Designing a nanobody against the toxin RelE

The target is RelE from Gammaproteobacteria, the toxin of an addiction module, or toxin-antitoxin pair. The site lies mostly on its strands, with a short helical stretch and a loop alongside, and mixes arginines with aromatic and aliphatic side chains.

Target sequence: MRVISKKPIREFWERHPEGRPVLEEWFRKVSRLAAVSFPELRQVFRSADYVDGYTLFDVGGNKYRIATVIHYDRQRLYVREVMTHAEYDRNAWRRK

Starting nanobody: QVQLQESGGGLVQAGGSLRLSCAASGSGLNIADMGWYRQAPGKQRELVAVIDDEGTKYADSVKGRFTISRDNAKNTVYLQMDSLRPEDTAVYYCNAPLFENLLRDYWGQGTQVTVSS

Every complex here is a computer model, so structures and binding outcomes alike are predicted, not measured. Residues are numbered sequentially along each chain, without an antibody numbering scheme. Each candidate makes one swap in the parent, the best binder so far, which stays in place unless a candidate beats it.

The binder's Asp52, in CDR2, forms a salt bridge with the target's Arg2 and rests against its Ile4. Would D52N change how strongly the binder is predicted to bind?

Result: Yes, predicted binding is weaker, and no reliable pose emerges. Asparagine is nearly the same size but neutral, so the lost attraction to Arg2 is the likely cause.

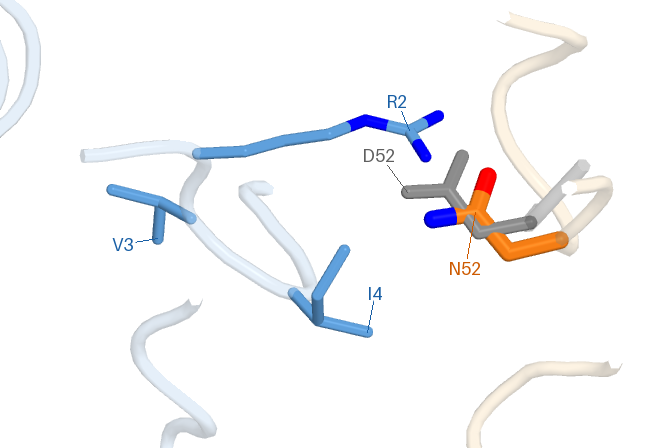
D52N by the target's Arg2, Val3 and Ile4, with the old side chain gray, the new one orange and target residues blue. These views use one predicted model apiece and draw its polar contacts as dashes; a bond that most other predictions lack is treated as absent in the text.

In CDR3, the binder's Leu102 lies against the target's Val69 and Tyr78, and its backbone hydrogen-bonds to His71. Does L102S represent an improvement in predicted binding?

Result: No, a large regression, with no convincing placement on the target. Small, polar serine probably leaves that hydrophobic patch uncovered.

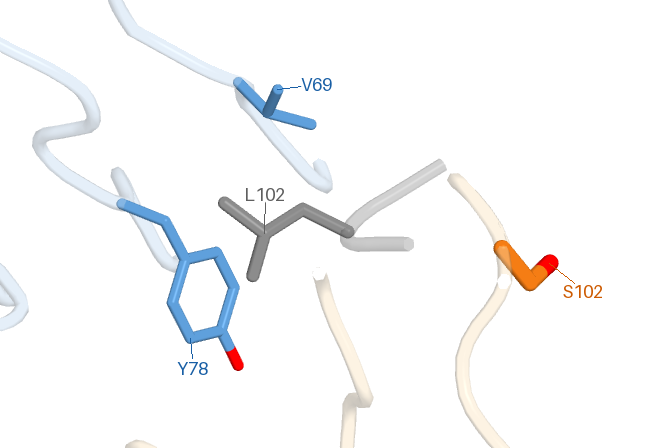
L102S laid onto the parent's pose, with the target's Val69 and Tyr78.

Also in CDR3, the binder's Pro97 touches the target's Tyr78. Assume P97I is introduced: is binding predicted to drop?

Result: No, it is predicted to rise sharply, and this candidate becomes the parent. Ile97 reaches the target's His71 and Arg74 as well as Tyr78. Elsewhere, the binder's Phe99 meets the target's Ile4, Leu102 meets Arg80, and Tyr37 trades packing against Arg74 for a hydrogen bond to it. The branched hydrocarbon seems to fill space that proline leaves open.

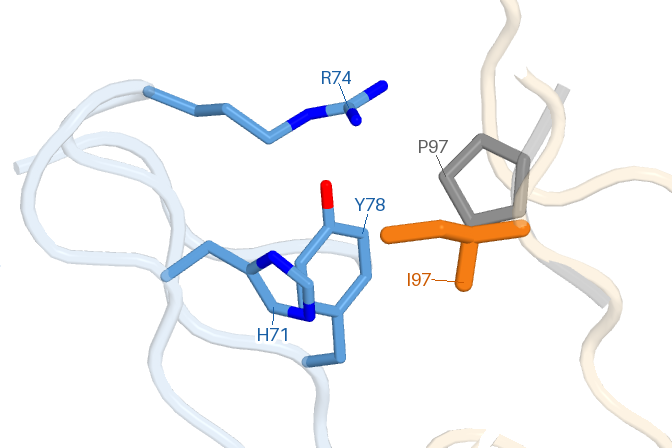
P97I with the target's His71, Arg74 and Tyr78.

The binder's Asp105, in CDR3, starts out paired with the target's Arg74 and close to its like-charged Asp73, but in the current parent it only grazes His71. What effect does D105L have on predicted affinity?

Result: Predicted affinity increases, and the swap is carried forward. Leu105 settles against the target's His71, and the binder's Tyr37 gains packing against Asp73. A nonpolar group probably suits the histidine ring better than a carboxylate that no longer has a partner.

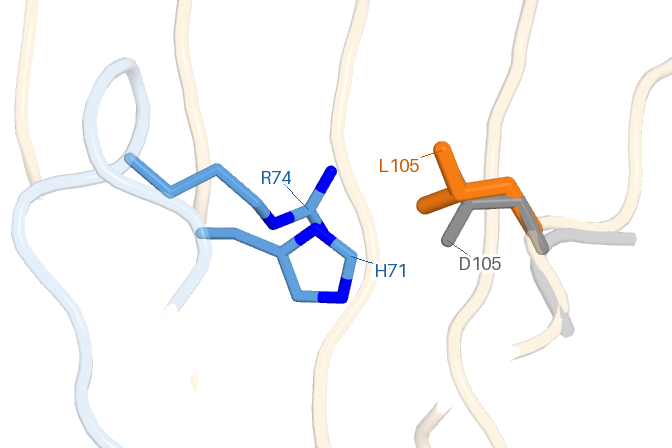
D105L with the target's His71 and Arg74.

The binder's Val50, in CDR2, leans on the target's Arg76. Does V50N make the modelled binder stickier?

Result: No, it is predicted to be less sticky. Asn50 still touches Arg76, and the binder's Glu54 gains a hydrogen bond to the backbone of the target's Lys6. However, the binder's Tyr37 loses its hold on the target's Asp73, and Gly55 loses its backbone hydrogen bond to Arg76. Valine's compact shape may help those neighbours line up.

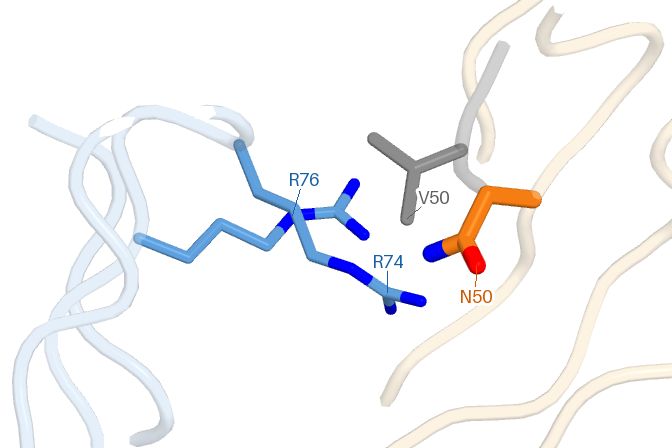
V50N with the target's Arg74 and Arg76.

The binder's Ile97 sits among the target's His71, Arg74 and Tyr78. What is your verdict on I97D: a help, a hindrance, or neither for predicted binding?

Result: A major hindrance, leaving no trustworthy pose. Even with an arginine nearby, shedding the water around a carboxylate is probably costly here, and isoleucine's packing is forfeited too.

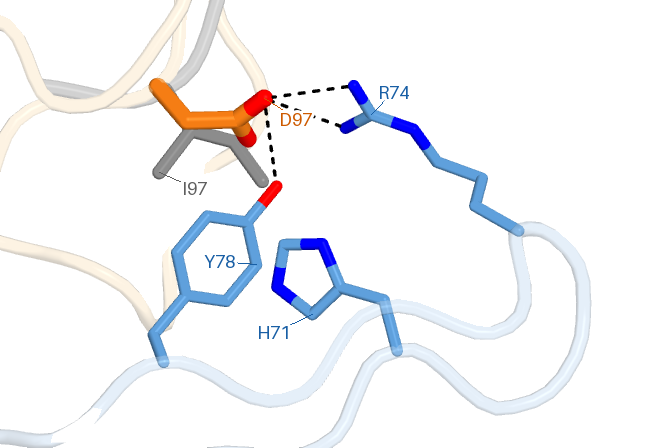
I97D with the target's His71, Arg74 and Tyr78.

In CDR1, the binder's Asp33 forms salt bridges with the target's Arg74 and Arg76, and both hydrogen-bonds to and presses against Tyr78. Would D33T make any difference to predicted binding?

Result: Yes, it is predicted to be much weaker. Thr33 keeps both interactions with Tyr78 but neither salt bridge. Other contacts shuffle, and the binder's Asp52 parts from the target's Arg2. A hydroxyl apparently cannot replace a negative charge shared by two arginines.

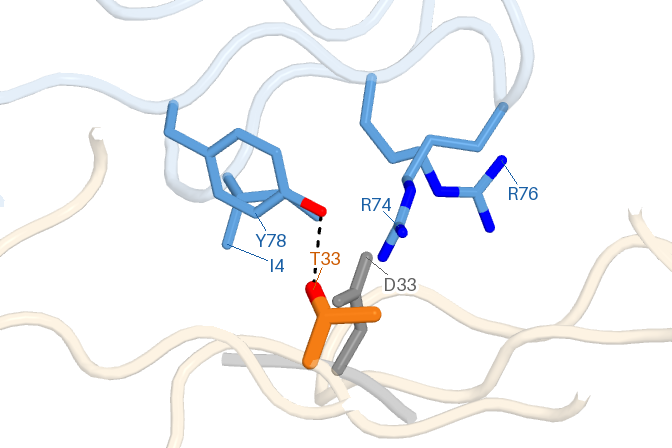
D33T with the target's Ile4, Arg74, Arg76 and Tyr78.

The binder's Gly35, in CDR1, makes only glancing contact with the target's Arg74. Is G35R an improvement in modelled binding?

Result: No, a regression. Arg35 lies against the target's Arg74 but brings positive charge close to both it and Arg76, while the binder's Tyr37 loses its hydrogen bonds to Asp73 and Arg74. Crowding is a plausible cause, with repulsion perhaps contributing.

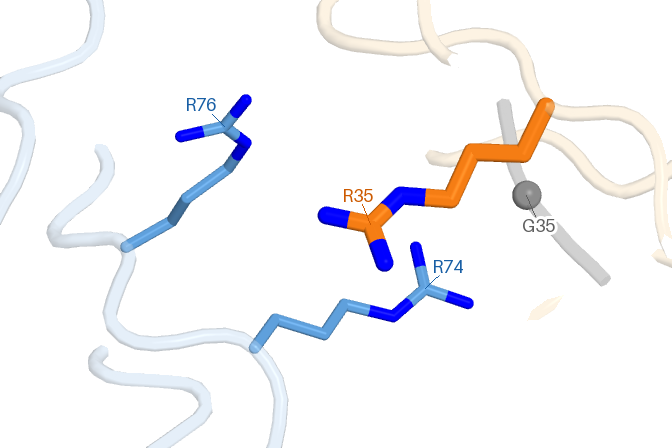
G35R with the target's Arg74 and Arg76.

The binder's Leu105 rests on the target's His71. Suppose L105I is introduced: is binding predicted to fall?

Result: No, it is predicted to stay about level, so leucine remains. Ile105 covers the same histidine, although the binder's Tyr37 loses its hydrogen bond to the target's Arg74. Nonpolar character seems to matter more here than exact branching.

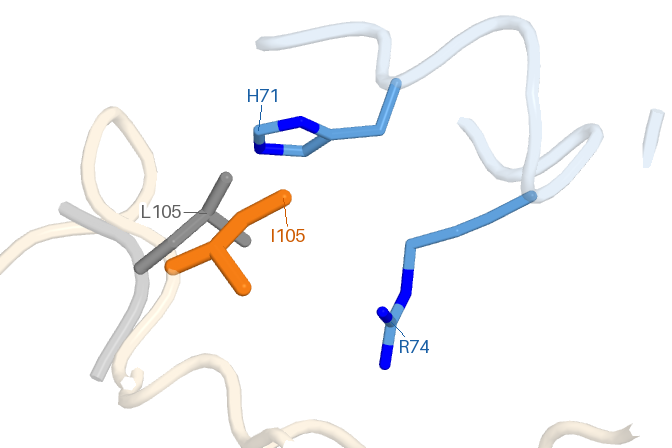
L105I with the target's His71 and Arg74.

Return to the binder's Asp33, which engages the target's Arg74, Arg76 and Tyr78. How would you evaluate the effect of D33Y on predicted affinity?

Result: Predicted affinity decreases steeply, and the model finds no dependable pose. Tyrosine removes the charge and adds a large ring that probably has no room among those three side chains.

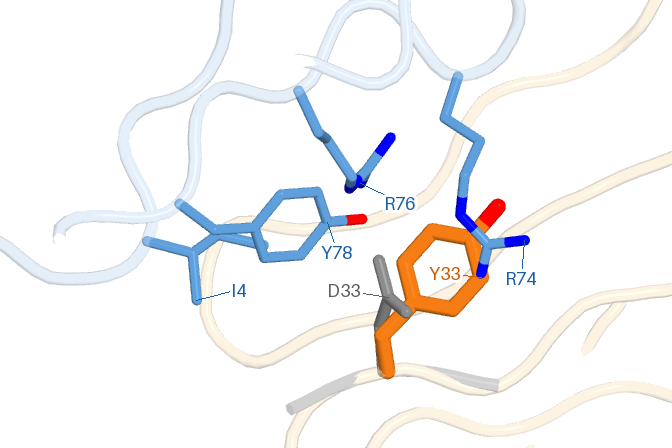
D33Y laid onto the parent's pose, with the target's Ile4, Arg74, Arg76 and Tyr78.

The parent still has Val50 against the target's Arg76. Is V50M predicted to make the binder stickier?

Result: No, far less sticky. Met50 keeps the contact with Arg76, but as with asparagine, the binder's Tyr37 separates from the target's Asp73 and Gly55 loses its hydrogen bond to Arg76. Since polar and nonpolar replacements disturb the same contacts, valine's size and shape are likely what count.

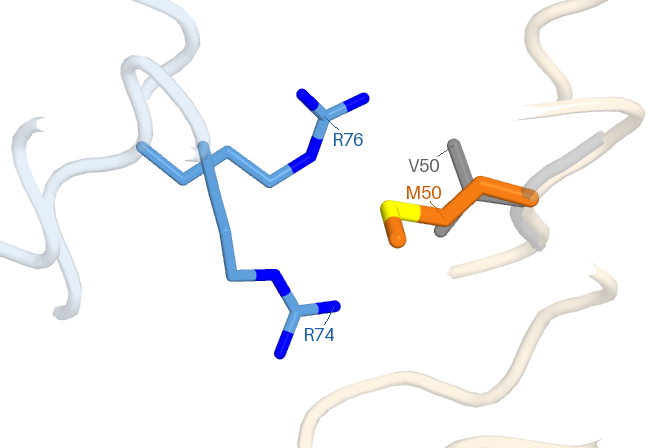
V50M with the target's Arg74 and Arg76, the old binder laid onto the new pose.

The binder's Gly55, in CDR2, hydrogen-bonds through its backbone to the target's Arg76. Would you call G55I a help, a hindrance, or neither for predicted binding?

Result: Neither, really, and the parent keeps glycine. Ile55 preserves the backbone bond and adds contact with the target's Arg2. The binder's Asp53 also gains a salt bridge to Arg2, and Asp33 touches the target's Ile4. The contacts do not explain why these additions bring no gain.

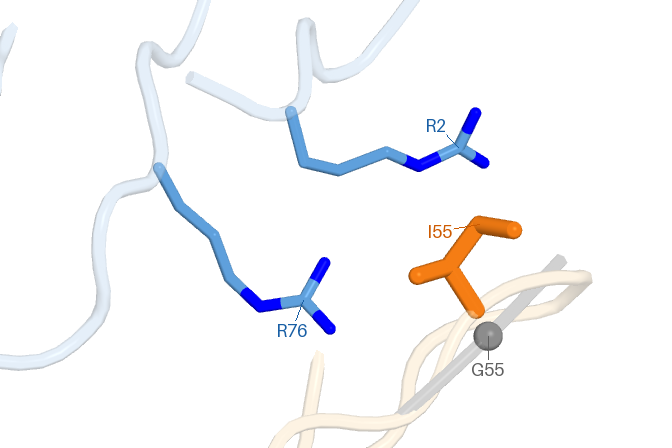
G55I with the target's Arg2 and Arg76.

Consider again the binder's Asp33, paired with the target's Arg74 and Arg76 and bonded to Tyr78. Would D33E leave the binder binding any differently from the parent in the model?

Result: Yes, it is predicted to bind much more weakly, with no reliable pose. Glutamate retains the charge but carries it one carbon farther out. The position therefore seems to need the right reach as well as the right charge.

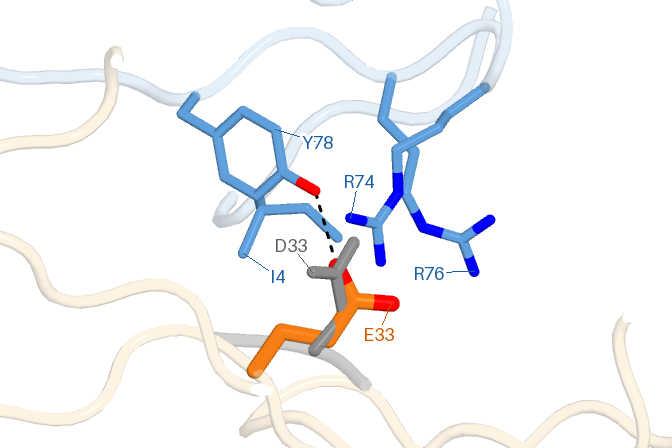
D33E with the target's Ile4, Arg74, Arg76 and Tyr78.

Another candidate changes the same aspartate, with its two salt bridges and its hydrogen bond to the target's Tyr78. Does D33A improve predicted binding?

Result: No, it is a large regression. Ala33 still touches Tyr78 but makes none of the polar interactions. As with threonine, the binder's Val50 shifts from the target's Arg76 to Arg74, and Asp52 loses Arg2. This suggests that Asp33 also helps hold CDR2 in position.

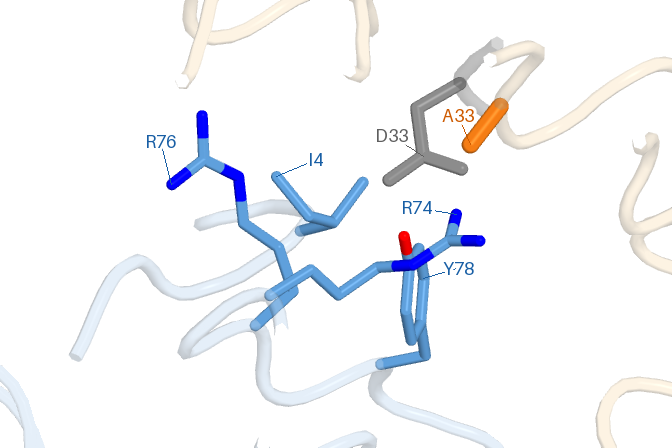
D33A with the target's Ile4, Arg74, Arg76 and Tyr78.

Back at the binder's Gly35, the parent just brushes the target's Arg74. If G35E is introduced, is binding predicted to drop?

Result: Yes, it is predicted to drop a long way. Glu35 forms salt bridges with the target's Arg74 and Arg76, yet the binder's Tyr37 loses its hydrogen bonds to Asp73 and Arg74, just as with G35R. Long side chains of either charge fare poorly, which points to limited room. New salt bridges need not repay the contacts they displace.

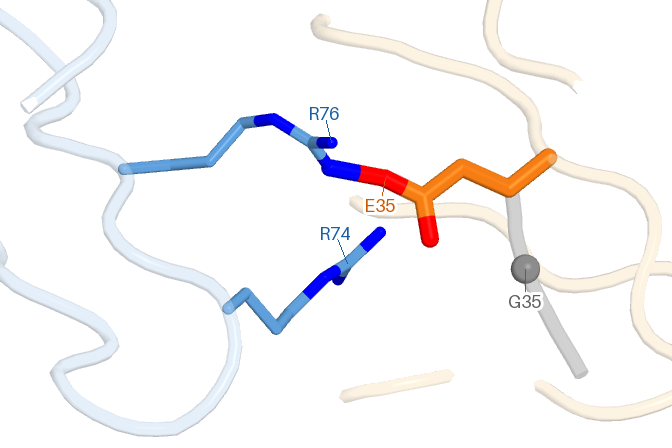
G35E with the target's Arg74 and Arg76.

The binder's Leu102 now touches the target's Val69, Tyr78 and Arg80, with its backbone bonded to His71. What does L102F do to predicted affinity?

Result: Predicted affinity increases, making this candidate the parent. Phe102 keeps the backbone bond and the contacts with Val69 and Tyr78, and exchanges Arg80 for Val79. Its broad ring probably covers the hydrophobic patch more fully, consistent with the loss seen for serine.

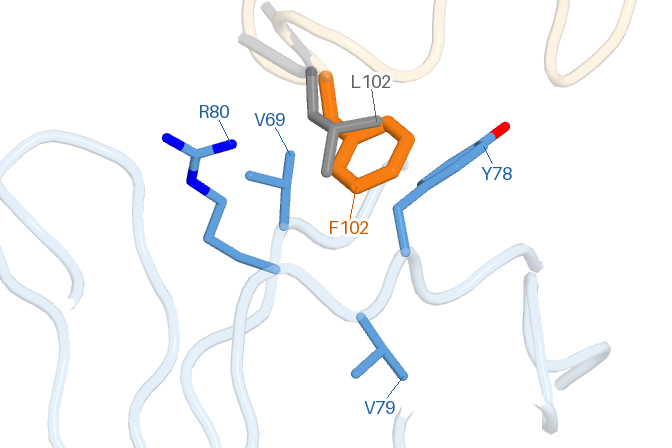
L102F with the target's Val69, Tyr78, Val79 and Arg80.

The binder's Ile97 remains nestled against the target's His71, Arg74 and Tyr78. Does I97L make the binder stickier in the model?

Result: No, it is predicted to be far less sticky, and no credible pose is found. Leucine has the same atoms as isoleucine but branches farther from the backbone. Unlike position 105, this spot appears to select for shape, though without a pose the details are uncertain.

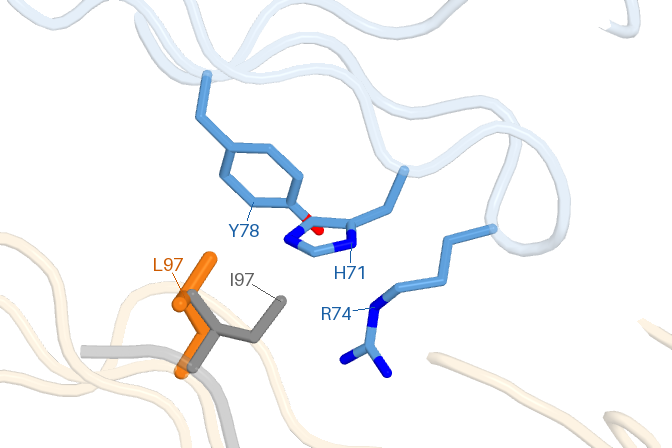
I97L laid onto the parent's pose, with the target's His71, Arg74 and Tyr78.

The best design overall is P97I/D105L/L102F, with all three swaps in CDR3. It has a confidently modelled interface and is predicted to bind far better than the starting nanobody.

Final sequence: QVQLQESGGGLVQAGGSLRLSCAASGSGLNIADMGWYRQAPGKQRELVAVIDDEGTKYADSVKGRFTISRDNAKNTVYLQMDSLRPEDTAVYYCNAILFENFLRLYWGQGTQVTVSS

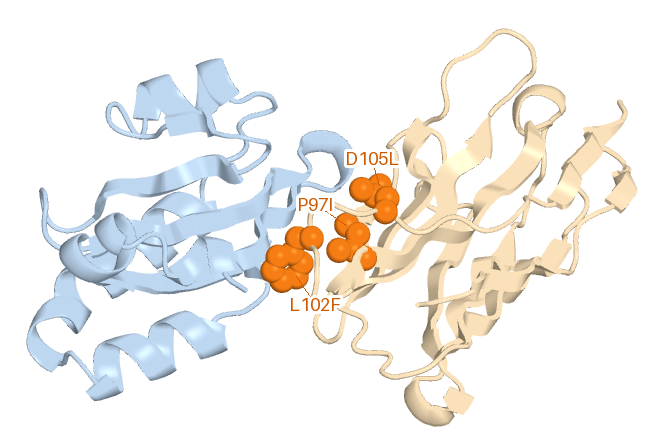
The whole final complex, with the target pale blue, the binder pale orange and the side chains that differ from the start as orange spheres.

For this target, the predictions favor precisely placed negative charges beside well-fitted hydrophobic packing. The binder needs aspartate at 33, where it serves the target's Arg74, Arg76 and Tyr78 together, and does better with aspartate than asparagine at 52, facing Arg2. In CDR3, the models prefer isoleucine at 97 against the target's His71, Arg74 and Tyr78, phenylalanine at 102 over Val69, Tyr78 and Val79, and either leucine or isoleucine at 105 on His71.

They also favor keeping the binder's Gly35 and Val50, apparently so that framework residue Tyr37 can reach the target's Asp73 and Arg74, while position 55 accepts glycine or isoleucine. The changes to avoid are neutralizing or lengthening Asp33, putting small polar side chains at 97 or 102, treating leucine as equivalent to isoleucine at 97, and adding long side chains at 35 or 50, even one that offers new salt bridges.